# A nanobody against the VPS34 catalytic domain

The nanobody covered a helical surface on the PI3K/PI4K catalytic domain of the probable phosphatidylinositol 3-kinase VPS34 homolog from Encephalitozoon cuniculi. On this surface, hydrophobic side chains lie among acidic and basic ones. All structures described here, like every gain, loss and neutral effect, were estimated by computation rather than measured.

Target sequence: IFPEIEIFPSSTFPILVPLRTDRGVSRIIYKKGDDLTRDLFVLETIRYMSRLMGVDLVTYKVIPLSRKEGIVEVVDGIDFTRIRSRKDLEMYIEEDRDPRHQESFEKRKVFVSTLCGYSVACYVMGIGDRNPGNMMVTRDGKFFHIDFSHVFGRDPKPISSRITIARPIRDYLVNDELIYQDFLARSGEAFLQIRRSCRKIFVLWCILAQNRIFQFDLNEIIPFAQARLRMEMSEQRALELFEKEIRGAVGSLK

Starting nanobody sequence: EVQLVESGGGLVQPGGSLRLSCAASGFTFFSSVFSWVRQAPGKGLEWIGRILWYGGQLYNPSLKSLVTISRDNSKNTLYLQMNSLRAEDTATYYCAKENLGSFSPNRLDILDYWGQGTTVTVSS

This is the structural model for those sequences.
Amino acid sequence: IFPEIEIFPSSTFPILVPLRTDRGVSRIIYKKGDDLTRDLFVLETIRYMSRLMGVDLVTYKVIPLSRKEGIVEVVDGIDFTRIRSRKDLEMYIEEDRDPRHQESFEKRKVFVSTLCGYSVACYVMGIGDRNPGNMMVTRDGKFFHIDFSHVFGRDPKPISSRITIARPIRDYLVNDELIYQDFLARSGEAFLQIRRSCRKIFVLWCILAQNRIFQFDLNEIIPFAQARLRMEMSEQRALELFEKEIRGAVGSLK
Amino acid sequence: EVQLVESGGGLVQPGGSLRLSCAASGFTFFSSVFSWVRQAPGKGLEWIGRILWYGGQLYNPSLKSLVTISRDNSKNTLYLQMNSLRAEDTATYYCAKENLGSFSPNRLDILDYWGQGTTVTVSS
């Protein structure tokens, strides 16, 4: 059964594939020219970080077919080339704008929590080349990233911020001091949870590295993560420096 | 056991200043977020402000010019500095710990542990 497919053309065509374990229809994209083993490594790490943080981070399945091609699961959502302003974001993630309704914060809670979790994950793994097309939000407000081709500090723009927050998100956060302060608090908590559990992440990486399809050097990636987590400092000092980084990424409207 | 103990309340003259303290124990202080709340006689609870672990504050706009919240992580102590006090600032003042697992537009709903309060009376 192949429901209607909205997408055409160039080098990517989604194929709807029924999944045996899922009751719904999953769409896939065949990608050529990309080494998806990096994406797979990063996504496995994010799934584990999601459990360590206690935040439900959206991930998607990737099947590398070779070093140059693979299959990617499509997750329903909208990217930030289509969410260009604070108002666009508010229309998408807020079901009820009446300030008297507590339910109006449900999608906000989900969005802020997942934004915090993904911001920490991307920071720790040095996930670069962040642009509006690589950041997405689901219909239920879950923020997530895609396309993990530049990781562990291999960013073509080395002077860019270590944490990237899209402009509509920056404007959304700074528009309400309570939301902004909750974002800062939750991002700090997520950072500490990952820092305290970093050995579990490194064990995962050792296990993954036994599979030769992953071409990451543990002698490179573990010290990178340790530096981002500030493991040579006290926990309190590391938290203070992380909060300065994320505040710098958000900035305020002048 | 989580404990929050306020101190420093008492009688103060109008125009005066007072610093309240909140001693905390039974949990990790430096990574916790705190609020101050007050209740004037015969009135409901009024949220004063919050402070994050790195010292960032958020205040009730109506009280922003009158109060300063600070913390000393080495002493596990939270402070509320109040200036230019008026009779209407007479209240019981509470410190409270935020539950970061909660998210609510009502600032009082996210507070899971409270101190017993300390009473401030502003009168001549």

Numbering runs sequentially along each chain, without an antibody scheme. Initially, the binder's CDR1 lay against target Glu235 and Gln236, CDR2 reached from target Glu177 across to Arg247, and CDR3 covered the area around target Phe105 and Arg186.

## Trial 1: p.Gln57Thr and p.Phe103Trp

Combining p.Gln57Thr with p.Phe103Trp gave stronger predicted binding than the starting design. In CDR2, Gln57 had only grazed target Gln181, whereas Thr57 engaged it through a backbone hydrogen bond. In CDR3, Phe103 had rested against target Phe105, Arg108, Lys109, Asp182 and Arg186. Tryptophan stayed against Lys109 and Arg186 and reached Val112.

A broad indole plausibly suits these long basic side chains and the hydrophobic valine, although neither mutation was tested alone. The double mutant became the current lead.

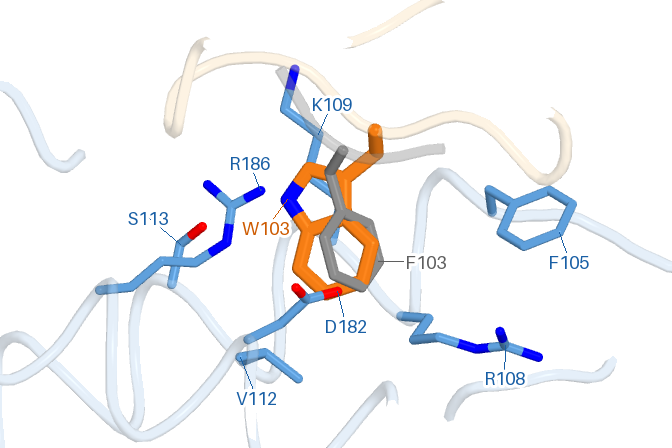
Binder p.Phe103Trp, with the old side chain gray and the new one orange, among blue target residues including Lys109, Val112 and Arg186. Here and below, any dashes link polar atoms that lie close in one sampled model; the text goes by what most predictions agree on, which may be fewer bonds.

## Trial 2: p.Leu52Phe and p.Arg107Ile

The pair p.Leu52Phe and p.Arg107Ile was predicted to be strongly deleterious. In the current lead, Leu52 of CDR2 lay against target Gln181, and Arg107 of CDR3 brushed target Leu178. The mutant could not be placed reliably, leaving its contacts unknown. A rigid phenyl ring may have crowded the space that leucine occupied, but the two effects could not be separated. Both mutations were discarded.

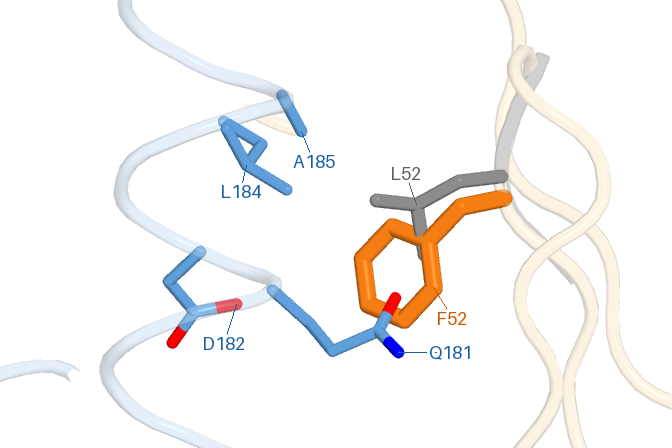
Binder p.Leu52Phe beside target Gln181, Asp182, Leu184 and Ala185.

## Trial 3: p.Arg107Leu

Predicted binding grew stronger with p.Arg107Leu. Where arginine had scarcely reached target Leu178, leucine settled against it. This hydrophobic pairing probably outweighed the accompanying loss of contact between binder Leu100 and target Ala185. The mutation joined the current lead.

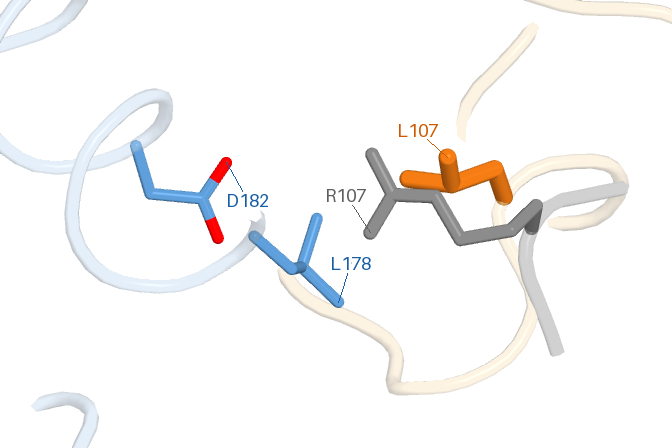
Binder p.Arg107Leu with target Leu178 and Asp182.

## Trial 4: p.Tyr54Val

The CDR2 mutation p.Tyr54Val weakened predicted binding. Tyrosine had touched target Leu184 and Glu243, but valine kept only Glu243, and binder Arg50 lost its hydrogen bond to target Gln181. With the rest of the loop sequence unchanged, the shorter side chain apparently gave up packing without compensation. The current lead was retained.

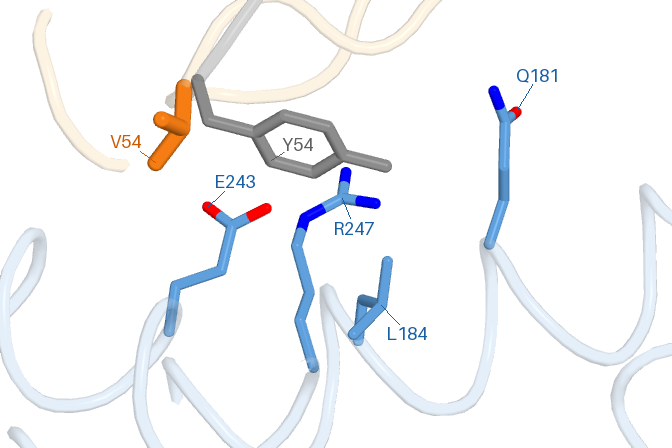
Binder p.Tyr54Val near target Gln181, Leu184, Glu243 and Arg247.

## Trial 5: p.Trp53Leu and p.Gly56Ser

With p.Trp53Leu and p.Gly56Ser in CDR2, predicted binding was much weaker. Trp53 had spanned target Leu184, Ala185, Gly188 and Leu239, of which leucine reached only Ala185. Gly56 had skimmed target Gln181, while serine formed a hydrogen bond to target Arg247. Elsewhere, binder Tyr54 gained contact with target Leu239, and binder Leu58 parted from target Leu178.

The new interactions seemingly could not offset the lost packing, and replacing a flexible glycine may also have strained the loop. Neither mutation was kept.

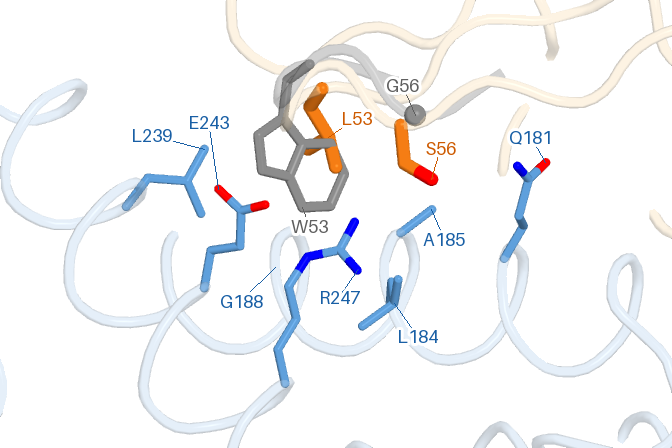
Binder p.Trp53Leu and p.Gly56Ser with target residues including Leu184, Ala185, Leu239 and Arg247.

## Trial 6: p.Leu58Gln and p.Trp103Gln

Introducing p.Leu58Gln and p.Trp103Gln was predicted to be highly deleterious. Leu58 of CDR2 had leaned on target Glu177 and Leu178, and binder Trp103 on target Lys109, Val112, Asp182 and Arg186. No dependable binding arrangement emerged for the mutant. Polar amides may have been poor substitutes for nonpolar bulk at one or both sites, and the current lead stood.

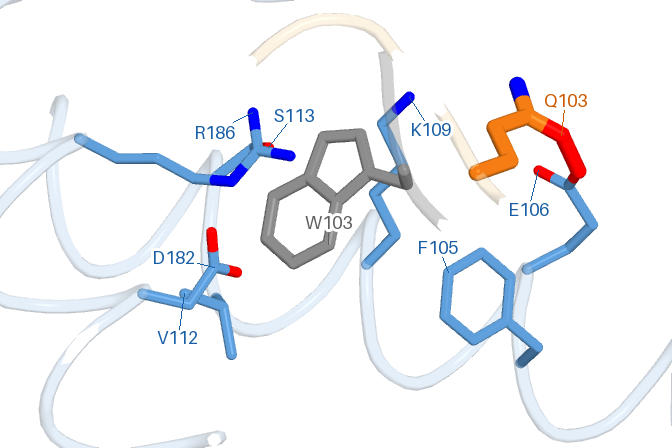
Binder p.Trp103Gln amid target residues including Lys109, Val112, Asp182 and Arg186.

## Trial 7: p.Phe30Leu and p.Leu58Phe

The variant carrying p.Phe30Leu and p.Leu58Phe had far weaker predicted binding. Phe30 of CDR1 had covered target Glu235, Gln236 and Leu239, while binder Leu58 had met target Glu177 and Leu178. The mutant's placement was too uncertain for contacts to explain the result. Because both mutations preserved hydrophobicity, size or shape probably mattered at one position at least. Both were set aside.

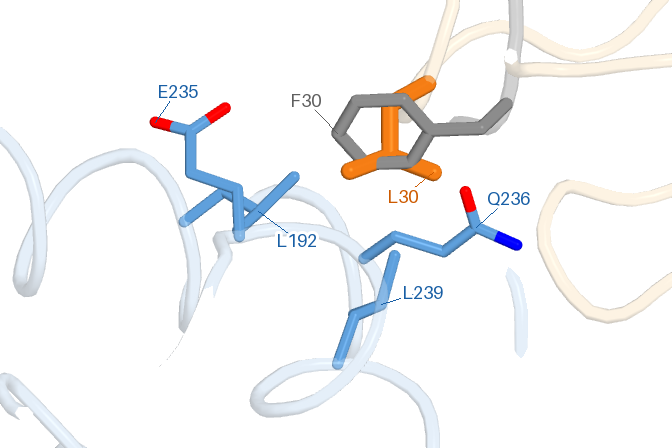
Binder p.Phe30Leu with target Leu192, Glu235, Gln236 and Leu239.

## Trial 8: p.Leu100Asn and p.Trp103Arg

Together, p.Leu100Asn and p.Trp103Arg in CDR3 were predicted to be severely deleterious. Leu100 had touched target Glu189 and hydrogen-bonded through its backbone to target Arg186, which also bordered binder Trp103. The mutant yielded no trustworthy model of the complex. Arginine might have been repelled by target Lys109 and Arg186, and asparagine offered less nonpolar surface than leucine. The current lead was unchanged.

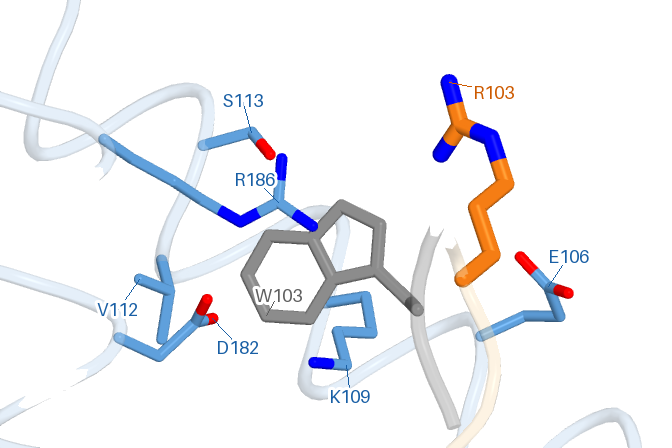
Binder p.Trp103Arg among target residues including Glu106, Lys109, Val112 and Arg186.

## Trial 9: p.Ile110Arg

The CDR3 mutation p.Ile110Arg was predicted to be beneficial. Isoleucine had made no consistent contact with the target, whereas arginine formed a salt bridge with target Asp182. Binder Glu98 also came close to that aspartate, an unfavorable meeting of negative charges that the added positive charge may have eased. Arg110 was carried forward in the current lead.

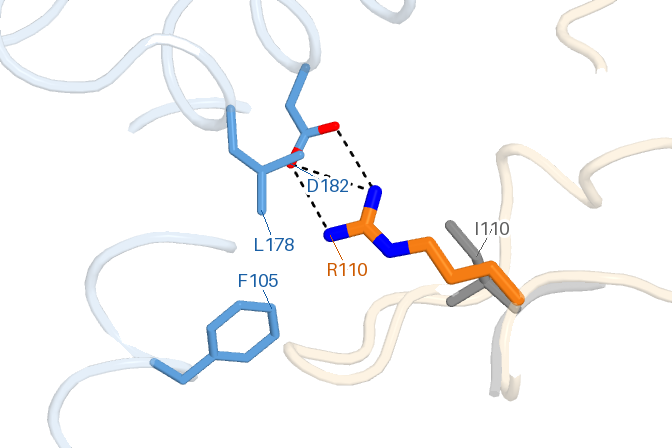
Binder p.Ile110Arg near target Phe105, Leu178 and Asp182.

## Trial 10: p.Trp53Gln and p.Tyr54Val

Pairing p.Trp53Gln with p.Tyr54Val strengthened predicted binding. Gln53 gave up tryptophan's contacts with target Leu184 and Gly188, kept Ala185 and Leu239, and added a hydrogen bond to the Ala185 backbone. Tyr54 had lain against target Leu184, Glu243 and Arg247, while Val54 met Leu239, Glu240 and Glu243. Binder Leu52 now reached target Leu184. In CDR3, Trp103 lost contact with target Asp182, and Arg110 approached the similarly charged target Arg186.

Since p.Tyr54Val had been predicted to be deleterious in an earlier background, its effect appeared to depend on context. Shrinking both aromatic residues may have let the loop resettle around the new hydrogen bond. Both mutations entered the current lead.

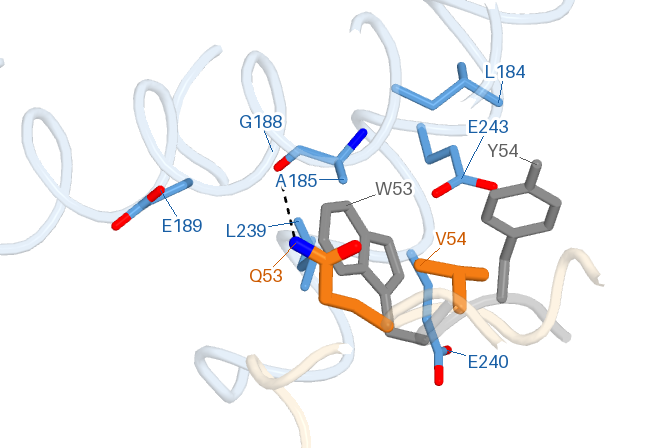
Binder p.Trp53Gln and p.Tyr54Val with target residues including Ala185, Leu239, Glu240 and Glu243.

## Trial 11: p.Leu58Ile

The mutation p.Leu58Ile was predicted to be neutral. Isoleucine preserved leucine's contacts with target Glu177 and Gln181 but lost Leu178, suggesting some tolerance for different branching in an aliphatic side chain of the same size. The current lead kept Leu58.

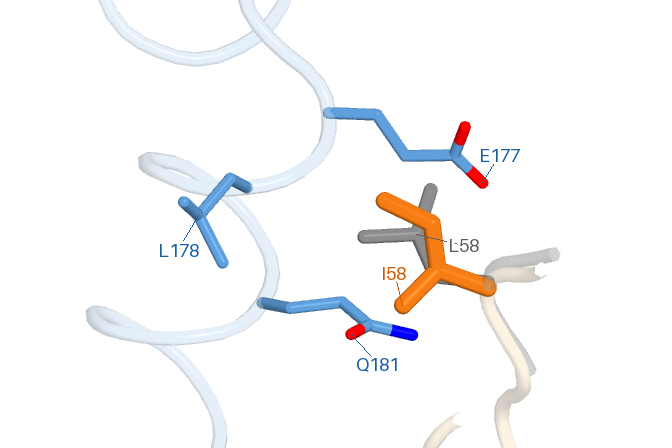
Binder p.Leu58Ile beside target Glu177, Leu178 and Gln181.

## Trial 12: p.Leu100Phe

Predicted binding was essentially unchanged by p.Leu100Phe. The backbone hydrogen bond to target Arg186 and the contact with target Glu189 persisted. The ring added packing against target Ala185 and Arg186, and binder Trp103 regained target Asp182. The contacts did not explain why these additions brought no benefit, and the mutation was not adopted.

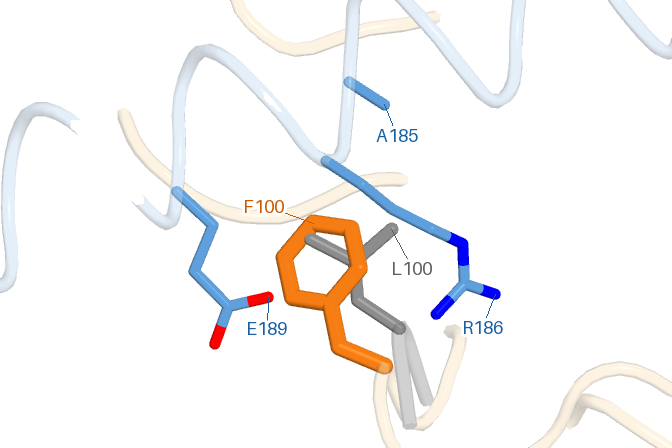
Binder p.Leu100Phe with target Ala185, Arg186 and Glu189.

## Trial 13: p.Leu100Ile

For p.Leu100Ile, the predicted effect was neutral. Isoleucine retained leucine's interactions and also lay against target Arg186, which was no longer close to binder Arg110. Leucine, phenylalanine and isoleucine all supported the same backbone hydrogen bond, which may have mattered more than their shapes. Leu100 remained in the current lead.

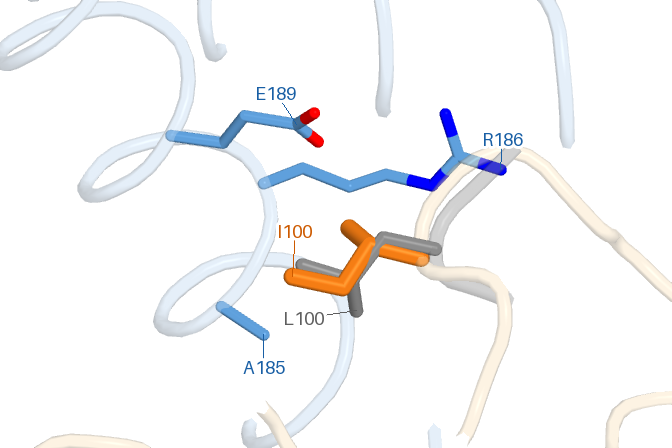
Binder p.Leu100Ile alongside target Ala185, Arg186 and Glu189.

## Trial 14: p.Leu58His and p.Trp103Thr

The combination of p.Leu58His and p.Trp103Thr gave weaker predicted binding. Histidine kept target Glu177 and Gln181 but lost Leu178. Trp103 had contacted target Phe105, Lys109, Val112 and Arg186, whereas threonine reached only Lys109. As losing Leu178 had been tolerated with p.Leu58Ile, removal of the indole seemed the likelier cause, though histidine's polarity could have contributed. Neither mutation was retained.

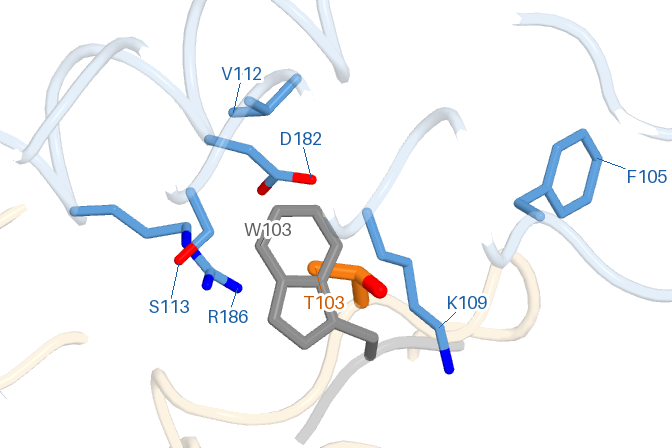
Binder p.Trp103Thr among target residues including Phe105, Lys109, Val112 and Arg186.

## The resulting design

The best variant overall came from trial 10 and carried p.Trp53Gln, p.Tyr54Val, p.Gln57Thr, p.Phe103Trp, p.Arg107Leu and p.Ile110Arg. Its interface was modelled with confidence, and its predicted binding was much stronger than that of the starting design.

Final nanobody sequence: EVQLVESGGGLVQPGGSLRLSCAASGFTFFSSVFSWVRQAPGKGLEWIGRILQVGGTLYNPSLKSLVTISRDNSKNTLYLQMNSLRAEDTATYYCAKENLGSWSPNLLDRLDYWGQGTTVTVSS

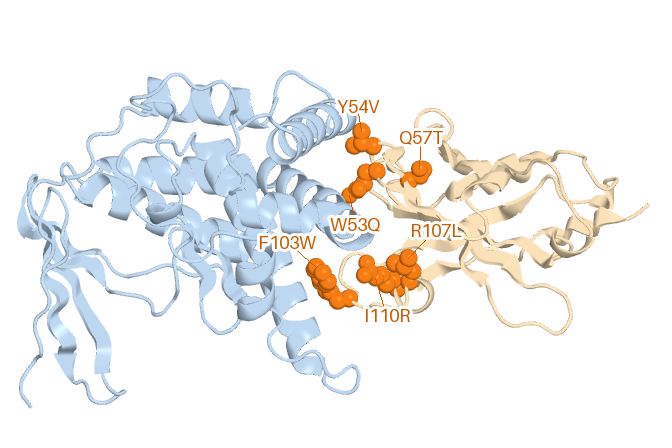
The whole final complex, with the target pale blue, the binder pale orange and side chains that differ from the start as orange spheres.

## What this target wants from a binder

In CDR3, the predictions favored Leu107 against target Leu178 and a positive Arg110 beside target Asp182, each supported by a single mutation. They also favored a large aromatic residue at binder position 103, against target Lys109, Val112 and Arg186, although this was varied only in double mutants. The backbones of binder Leu100 and Ser102 held target Arg186, and position 100 accepted several hydrophobic side chains.

In CDR2, the preferred arrangement paired a hydrogen-bonding Gln53 with a compact Val54. Binder Arg50 bridged target Gln181 and Asp182, while the binder's Thr57 backbone and aliphatic Leu52 and Leu58 gathered around Gln181. CDR1 supplied the aromatic Phe30 near target Leu239.

The predictions disfavored shrinking binder Tyr54 while Trp53 remained, as well as combinations placing a polar or positive residue at position 103. Double mutants containing p.Leu52Phe, p.Trp53Leu or p.Leu58Phe also fared poorly, suggesting that hydrophobic side chains must match the local shape of this surface and suit their neighbors in the loop.